Nanobody designs against a pentatricopeptide repeat protein

A glutamate on one of the target's helices meets two binding loops of the starting nanobody at once. The target is a pentatricopeptide repeat-containing protein from Fagaceae, and the site is mostly helical, mixing charged and hydrophobic side chains. All structures and binding effects here come from computation, not from experiment.

Target sequence: MQACGQLPDPQTYAILLDGLCKNKKIGEAMTLFQEMEDKNLDHNILFYNILMDSMCNAGELTTAREIFNSLLEKGLQPDVRTYTIMIKGFCKEGLIDEASELLEKMDGNHFSPDDRTYNTIIQGLLQQNETAKAMELIKIMVDKGFSANATTASMLVDLLSANPGDKALQELLHY

Starting nanobody: QVQLQESGGGLVQPGGSLRLSCAASGTSIRSSRMGWYRQAPGKERELVASIGVLGTTKYAESVEGRFTISRDNVKNTLYLQMNSLKPEDTAMYYCRDERRGSWGQGTQVTVSS

Predicted structure:
């Protein structure tokens, strides 16, 4: 809404875009996004993180990927949250190789994955039944001084309950 | 600080096989993409194969289908299985920890009649 000639701030646009995406109005969301670009309101990585997260949650991974790939062209640097959002999106769609490559790219770009990043990809691997890969990442996370969050811990407890004789899972408890 | 030591090179006839090993020490390679590179005399060092943290592999076109990269994080060791070797595969082969930028000393592979 414009009143007295004032434009909404980027955070207001991000809230509107998120609302449009949650209501499956992707065409309207992209129109609003184009309006932002035309008004030069798109110079904030926080806004792009919100946009990409909204697109991933709405099942629009292709759009989120296109936005992600355009960030450097726009003079914006992806941050840890940017990478974590895209990793989550890839995991949700079962694209585990792409998620893994993006995690490696974080290290190559001098971003240290944090506890949110590791927990996100571990949860994605577990949901895709990639249990062995998830256990390897848990070991890496623990070696770096991070720990499973409540969601990850719950998923591991469920796995142990379903597989009480699994020695790899048992050894993870002592890791 | 990771230290990398290659082994398993040698002289082999065309069509033969070799398995290279790269033993890592000092720290775990679990969190690193690992690679095998080679350098023939008078040529630049080139990537042969790499394997990601979660096992995703990439191969140079010249070796795809003939070479297999693998890793054993428990033994802290990287492997390169080389089958159907050709004279053009003759080179010094190097192990690399891609995350840390560390190189091994190399192991010579010579394919000749």
């Amino acid at each position: 809404m414009q009143a007295c000639g004032q434009l909404p701030d980027p955070q207001t646009y991000a809230i509107l875009l998120d609302g449009l995406c949650k209501n499956k109005k992707i065409g309207e969301a992209m129109t609003l996004f184009q309006e932002m670009e035309d008004k030069n309101l798109d110079h904030n990585i926080l806004f792009y993180n919100i946009l990409m997260d909204s697109m991933c949650n709405a099942g629009e991974l292709t759009t989120a990927r296109e936005i992600f790939n355009s960030l450097l062209e726009k003079g914006l640097q992806p941050d840890v949250r940017t990478y974590t959002i895209m990793i989550k999106g890839f995991c949700k769609e079962g694209l585990i190789d792409e998620a893994s490559e993006l995690l490696e790219k974080m290290d190559g770009n001098h971003f240290s994955p944090d506890d949110r990043t590791y927990n996100t990809i571990i949860q994605g691997l577990l949901q895709q039944n990639e249990t062995a890969k998830a256990m390897e990442l848990i070991k890496i996370m623990v070696d770096k001084g991070f720990s499973a969050n409540a969601t990850t811990a719950s998923m591991l407890v469920d796995l142990l309950s379903a597989n009480p004789g699994d020695k790899a899972l048992q050894e993870l408890l002592h890791y | 600080q990771v230290q990398l030591q290659e082994s398993g090179g040698g002289l082999v006839q065309p069509g033969g096989s070799l398995r290279l090993s790269c033993a890592a020490s000092g720290t775990s390679i679990r969190s690193s993409r690992m690679g095998w590179y080679r350098q023939a005399p008078g040529k630049e060092r080139e990537l042969v194969a790499s394997i990601g943290v979660l096992g995703t592999t990439k191969y140079a076109e010249s070796v795809e289908g003939r070479f297999t990269i693998s890793r054993d994080n428990v033994k802290n060791t990287l492997y390169l299985q080389m089958n159907s070797l050709k004279p053009e595969d003759t080179a010094m082969y190097y192990c690399r920890d891609e995350r840390r930028g560390s190189w091994g000393q190399g192991t010579q592979v010579t394919v000749s009649s």

Numbering runs sequentially along each chain, without an antibody scheme. Each design is made from and compared with the parent, the best design so far. Every mutation is in the nanobody.

Design 1. It would seem that glutamate in place of Arg30 leaves predicted affinity far lower. In CDR1, the arginine forms a salt bridge with the target's Glu136 and lies against its Lys139 and Ile140, despite sharing the lysine's charge. The variant cannot be placed reliably, perhaps because glutamate repels Glu136.

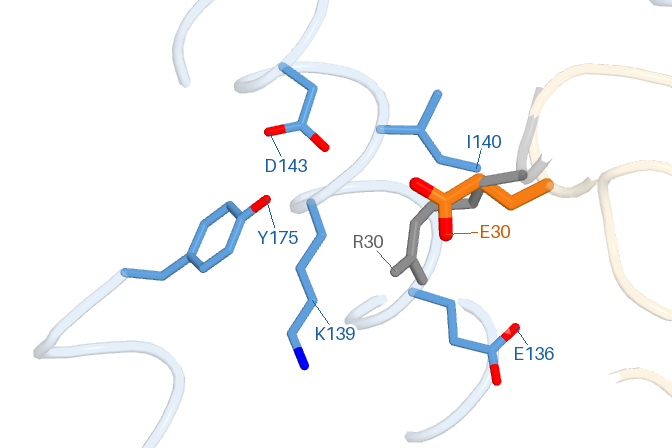
Glutamate in place of Arg30 near the target's Glu136, Lys139 and Ile140, with the old side chain gray, the new one orange and target residues blue. Dashes in these pictures mark polar contacts in a single prediction; a bond that most other predictions lack is treated as absent in the text.

Design 2. When valine is introduced in place of Arg30, predicted binding declines sharply, and no dependable pose emerges. Valine is uncharged, so repulsion cannot be the whole explanation at this position. Losing the arginine's reach and salt bridge probably matters in itself.

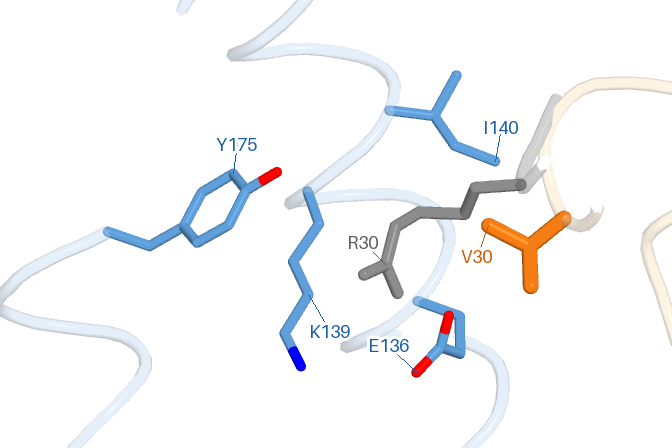
Valine in place of Arg30, overlaid on the parent's pose, with the target's Glu136, Lys139 and Ile140.

Design 3. Tryptophan in place of Leu54 greatly weakens modelled binding. This CDR2 leucine nestles among the target's Ser100, Leu125, Lys133 and Leu137. The variant's position is uncertain, and a plausible reading is that the indole ring is too large for that space.

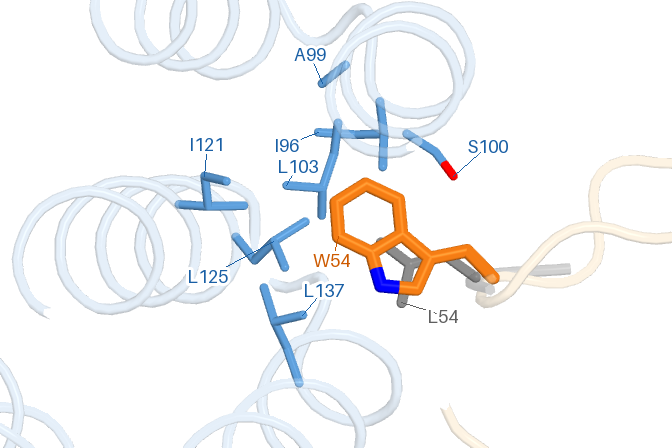
Tryptophan in place of Leu54, near the target's Ser100, Leu125 and Leu137.

Design 4. From what the model says, phenylalanine in place of Leu54 together with glycine in place of Arg99 likely diminishes binding by a wide margin. The pose is unresolved. The ring may crowd the leucine's niche, while glycine removes a CDR3 side chain that rests on the target's Asp107. Neither mutation can be blamed alone.

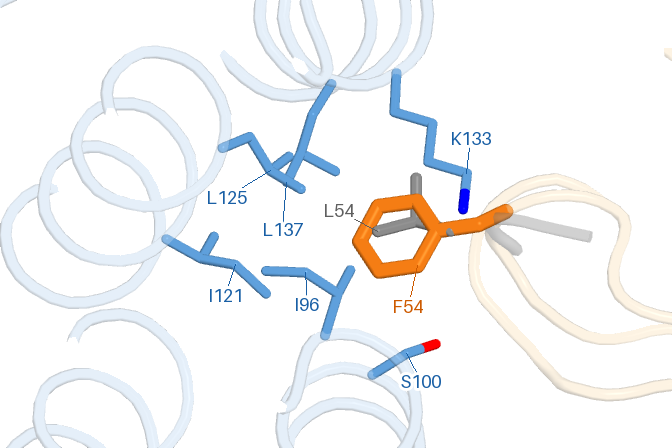
Phenylalanine in place of Leu54, near the target's Ser100, Leu125, Lys133 and Leu137.

Design 5. Aspartate in place of Leu54 is evaluated, and the predicted effect is strongly unfavorable, with no trustworthy placement. Aspartate is close to leucine in size, but would bring a charge against the target's Leu125 and Leu137. The position seems to need hydrophobic character as well as a suitable shape.

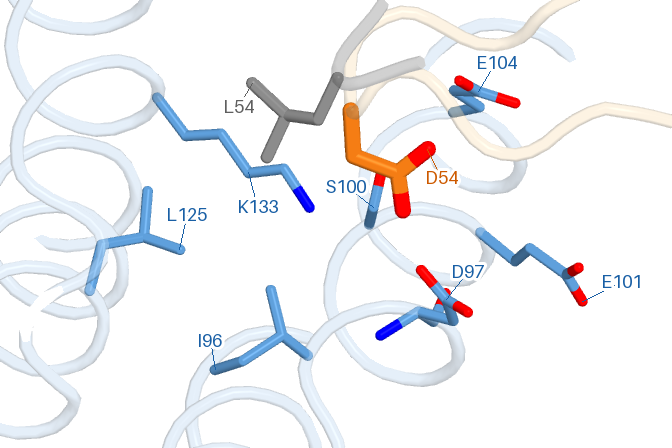
Aspartate in place of Leu54, overlaid on the parent's pose, with the target's Ser100, Leu125 and Lys133.

Design 6. Tyrosine in place of Arg30 would seem to leave computed affinity much lower. The model finds no convincing arrangement. Tyrosine has bulk and can donate a hydrogen bond, but that apparently cannot replace the arginine's ionic pairing with the target's Glu136.

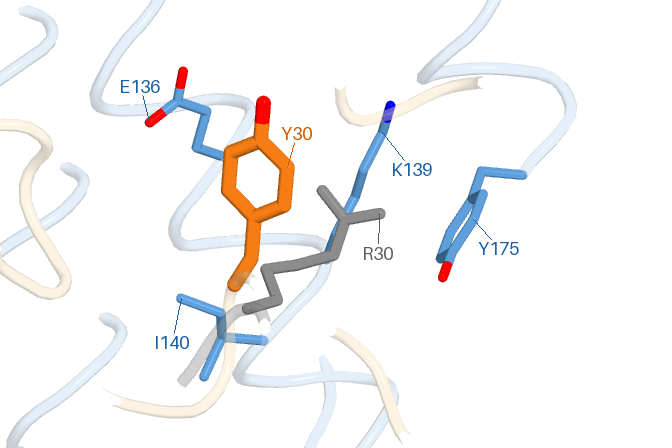
Tyrosine in place of Arg30, near the target's Glu136, Lys139 and Ile140.

Design 7. When leucine is introduced in place of Val53, predicted binding improves. Both residues touch the target's Glu104 and hydrogen-bond to it through the CDR2 backbone. The longer leucine also reaches the target's Ile140, and this added hydrophobic contact likely explains the gain. This design becomes the parent.

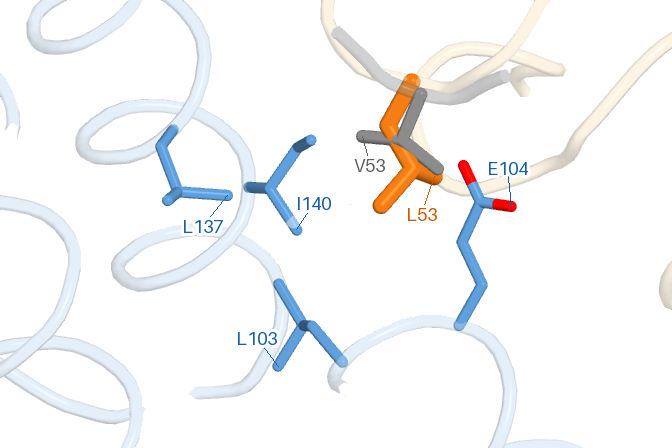
Leucine in place of Val53, near the target's Glu104, Leu137 and Ile140.

Design 8. Lysine in place of Arg99 has essentially no effect on predicted binding. In the current parent, the arginine forms a salt bridge with the target's Asp107 and sits near the like-charged Lys144. Lysine reproduces both relationships, so either cation seems to serve. The parent keeps arginine.

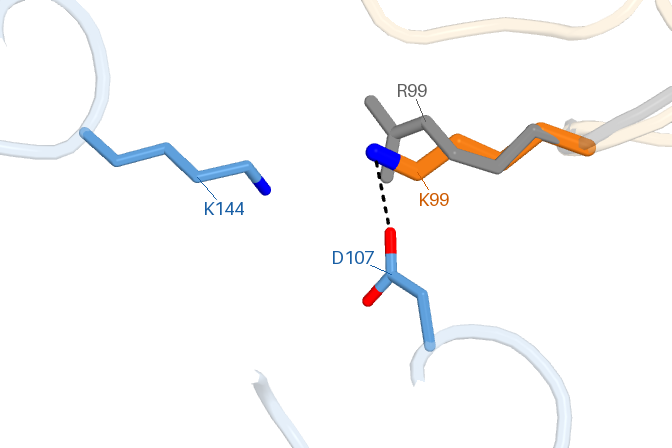
Lysine in place of Arg99, with the target's Asp107 and Lys144.

Design 9. According to the model, aspartate in place of Arg30 likely diminishes binding severely, and the pose becomes unreliable. An acid might be expected to suit the target's Lys139, but any such attraction apparently fails to repay the lost bridge to its Glu136.

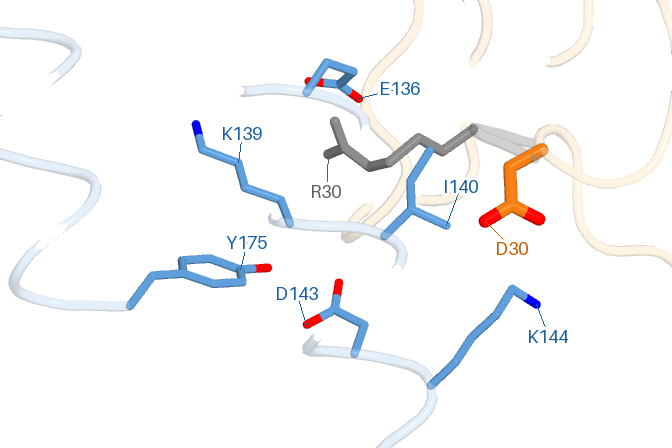
Aspartate in place of Arg30, near the target's Glu136, Lys139 and Asp143.

Design 10. Lysine in place of Arg33 is assessed, and the computed call is strongly unfavorable. This CDR1 arginine lies along the target's Glu104 and forms a salt bridge with it. Lysine keeps the charge yet gives no credible pose, suggesting that arginine's length or its flat, multiply hydrogen-bonding guanidinium group matters.

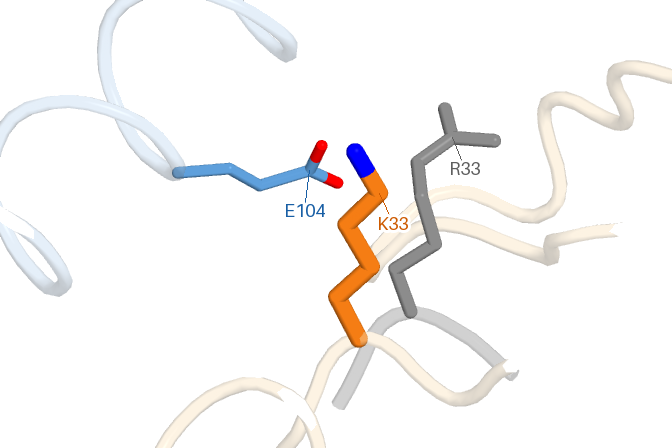
Lysine in place of Arg33, with the target's Glu104.

Design 11. It would seem that isoleucine in place of Leu54, together with lysine in place of Arg99, leaves predicted affinity higher. Isoleucine keeps the contacts with the target's Ser100, Lys133 and Leu137 and regains Leu125, which the leucine no longer reaches in the parent. Lysine retains the bridge to the target's Asp107. Since lysine alone is neutral in design 8, isoleucine is the likelier contributor, though it is not tested separately. Both mutations enter the parent.

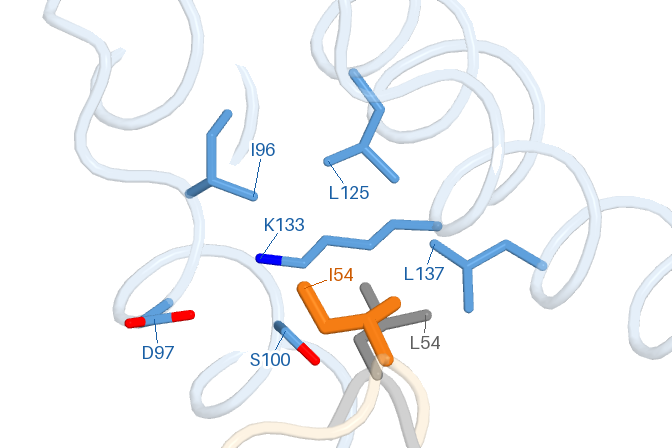
Isoleucine in place of Leu54, among the target's Ser100, Leu125, Lys133 and Leu137.

Design 12. When valine is introduced in place of Ile54, modelled binding holds about steady. The smaller side chain loses the target's Ser100 and Leu125 but still touches Lys133 and Leu137. The lost contacts seem dispensable, which casts doubt on Leu125 as the explanation for design 11. Isoleucine stays in the parent.

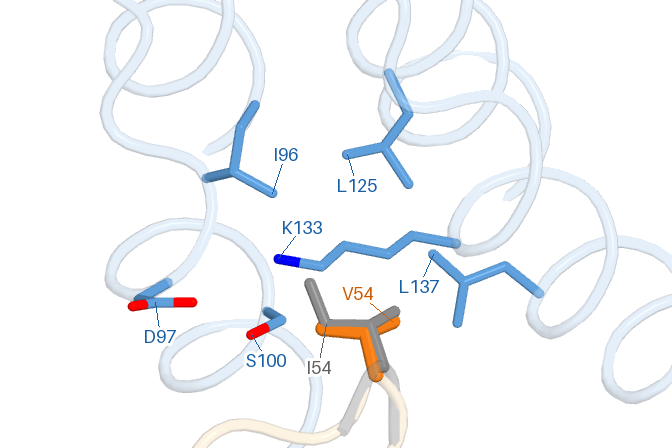
Valine in place of Ile54, with the target's Ser100, Leu125, Lys133 and Leu137.

Design 13. Alanine in place of Arg30 weakens predicted binding drastically, leaving the pose undetermined. In this parent, the arginine bridges to the target's Asp143 as well as Glu136. Alanine is too small to make crowding a likely cause, so the loss points to the arginine's own interactions.

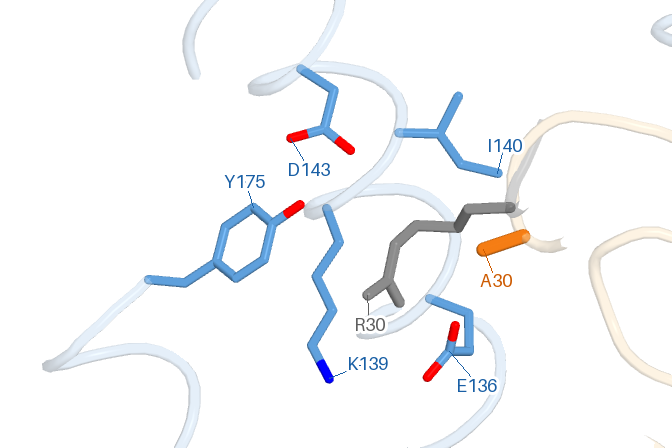
Alanine in place of Arg30, overlaid on the parent's pose, with the target's Glu136, Ile140 and Asp143.

Design 14. From what the model says, histidine in place of Arg33 likely diminishes binding greatly. No clear docking results. Histidine is shorter and mostly uncharged at neutral pH, so it probably cannot sustain the bridge to the target's Glu104. As with lysine, arginine's geometry is missing.

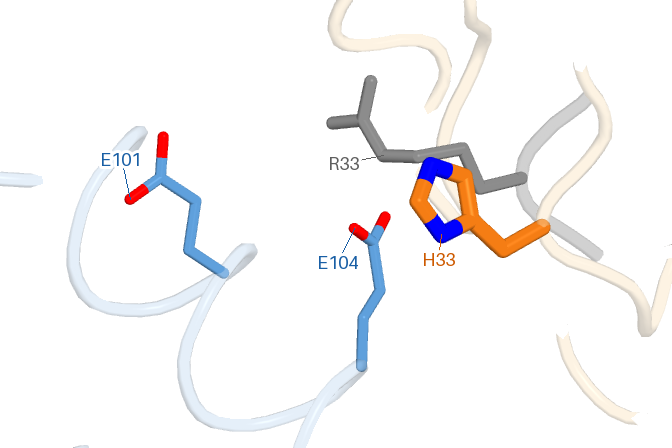
Histidine in place of Arg33, near the target's Glu101 and Glu104.

Design 15. Tyrosine in place of Arg30 is evaluated together with threonine in place of Ser31, and the prediction is strongly unfavorable. The parent's serine only grazes the target's Ile140, and the variant has no settled pose. Tyrosine alone is very costly in design 6 and could account for this result, so threonine's own effect remains unknown.

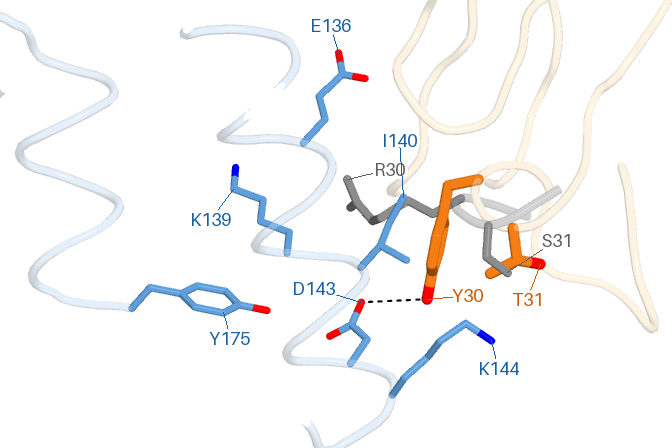
Tyrosine in place of Arg30 and threonine in place of Ser31, near the target's Glu136, Ile140 and Lys144.

Design 16. Aspartate in place of Ser31 would seem to leave predicted affinity higher. It trades a marginal contact with the target's Ile140 for a salt bridge with its Lys144. Giving that lysine an acidic partner probably supplies the gain, and the mutation is carried forward.

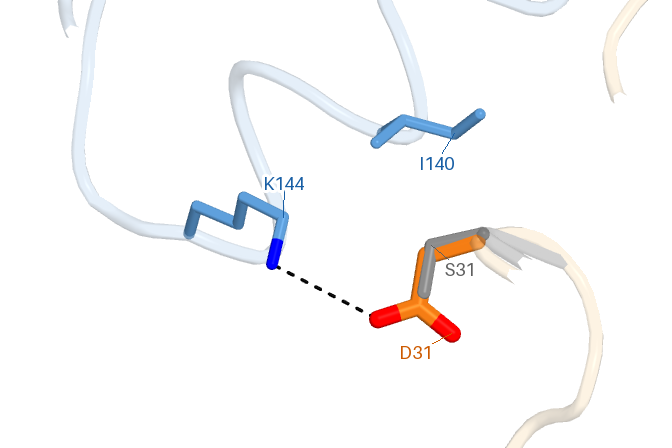
Aspartate in place of Ser31, with the target's Ile140 and Lys144.

Design 16 is the best overall, carrying Asp31, Leu53, Ile54 and Lys99. It is predicted to bind far better than the starting nanobody, although its modelled interface is only moderately confident.

Final nanobody: QVQLQESGGGLVQPGGSLRLSCAASGTSIRDSRMGWYRQAPGKERELVASIGLIGTTKYAESVEGRFTISRDNVKNTLYLQMNSLKPEDTAMYYCRDEKRGSWGQGTQVTVSS

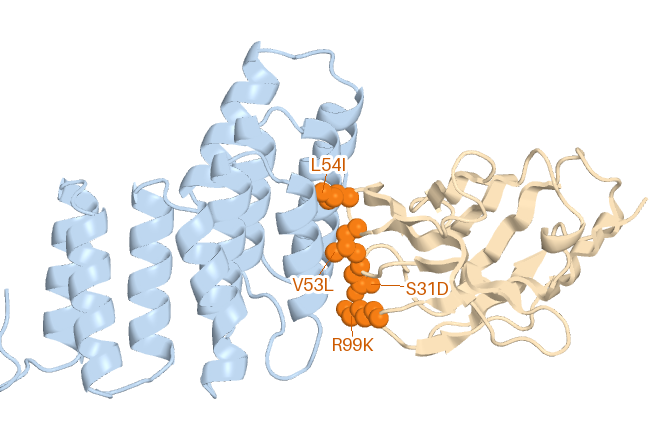
The whole final complex, with the target pale blue, the nanobody pale orange and side chains that differ from the start as orange spheres.

Against this target, the predictions favor charged partners around a hydrophobic patch. The nanobody's Arg30 pairs with the target's Glu136 and Asp143, and its Arg33 with the target's Glu104. Position 31 benefits from aspartate facing the target's Lys144, while position 99 accepts arginine or lysine opposite the target's Asp107.

On the hydrophobic patch, the predictions favor leucine over valine at nanobody position 53, where it reaches the target's Leu137 and Ile140 and keeps the backbone hydrogen bond to Glu104. Position 54 suits a compact, branched aliphatic residue, isoleucine or valine, against the target's Lys133 and Leu137. The nanobody's Thr56, Lys58 and framework Asn73 make polar contacts with the target's Asp97, Glu101 and Glu136, respectively, but their importance is untested.

The predictions argue against acidic or neutral replacements for Arg30, against histidine or even lysine in place of Arg33, and against aspartate or a bulky aromatic such as tryptophan at position 54.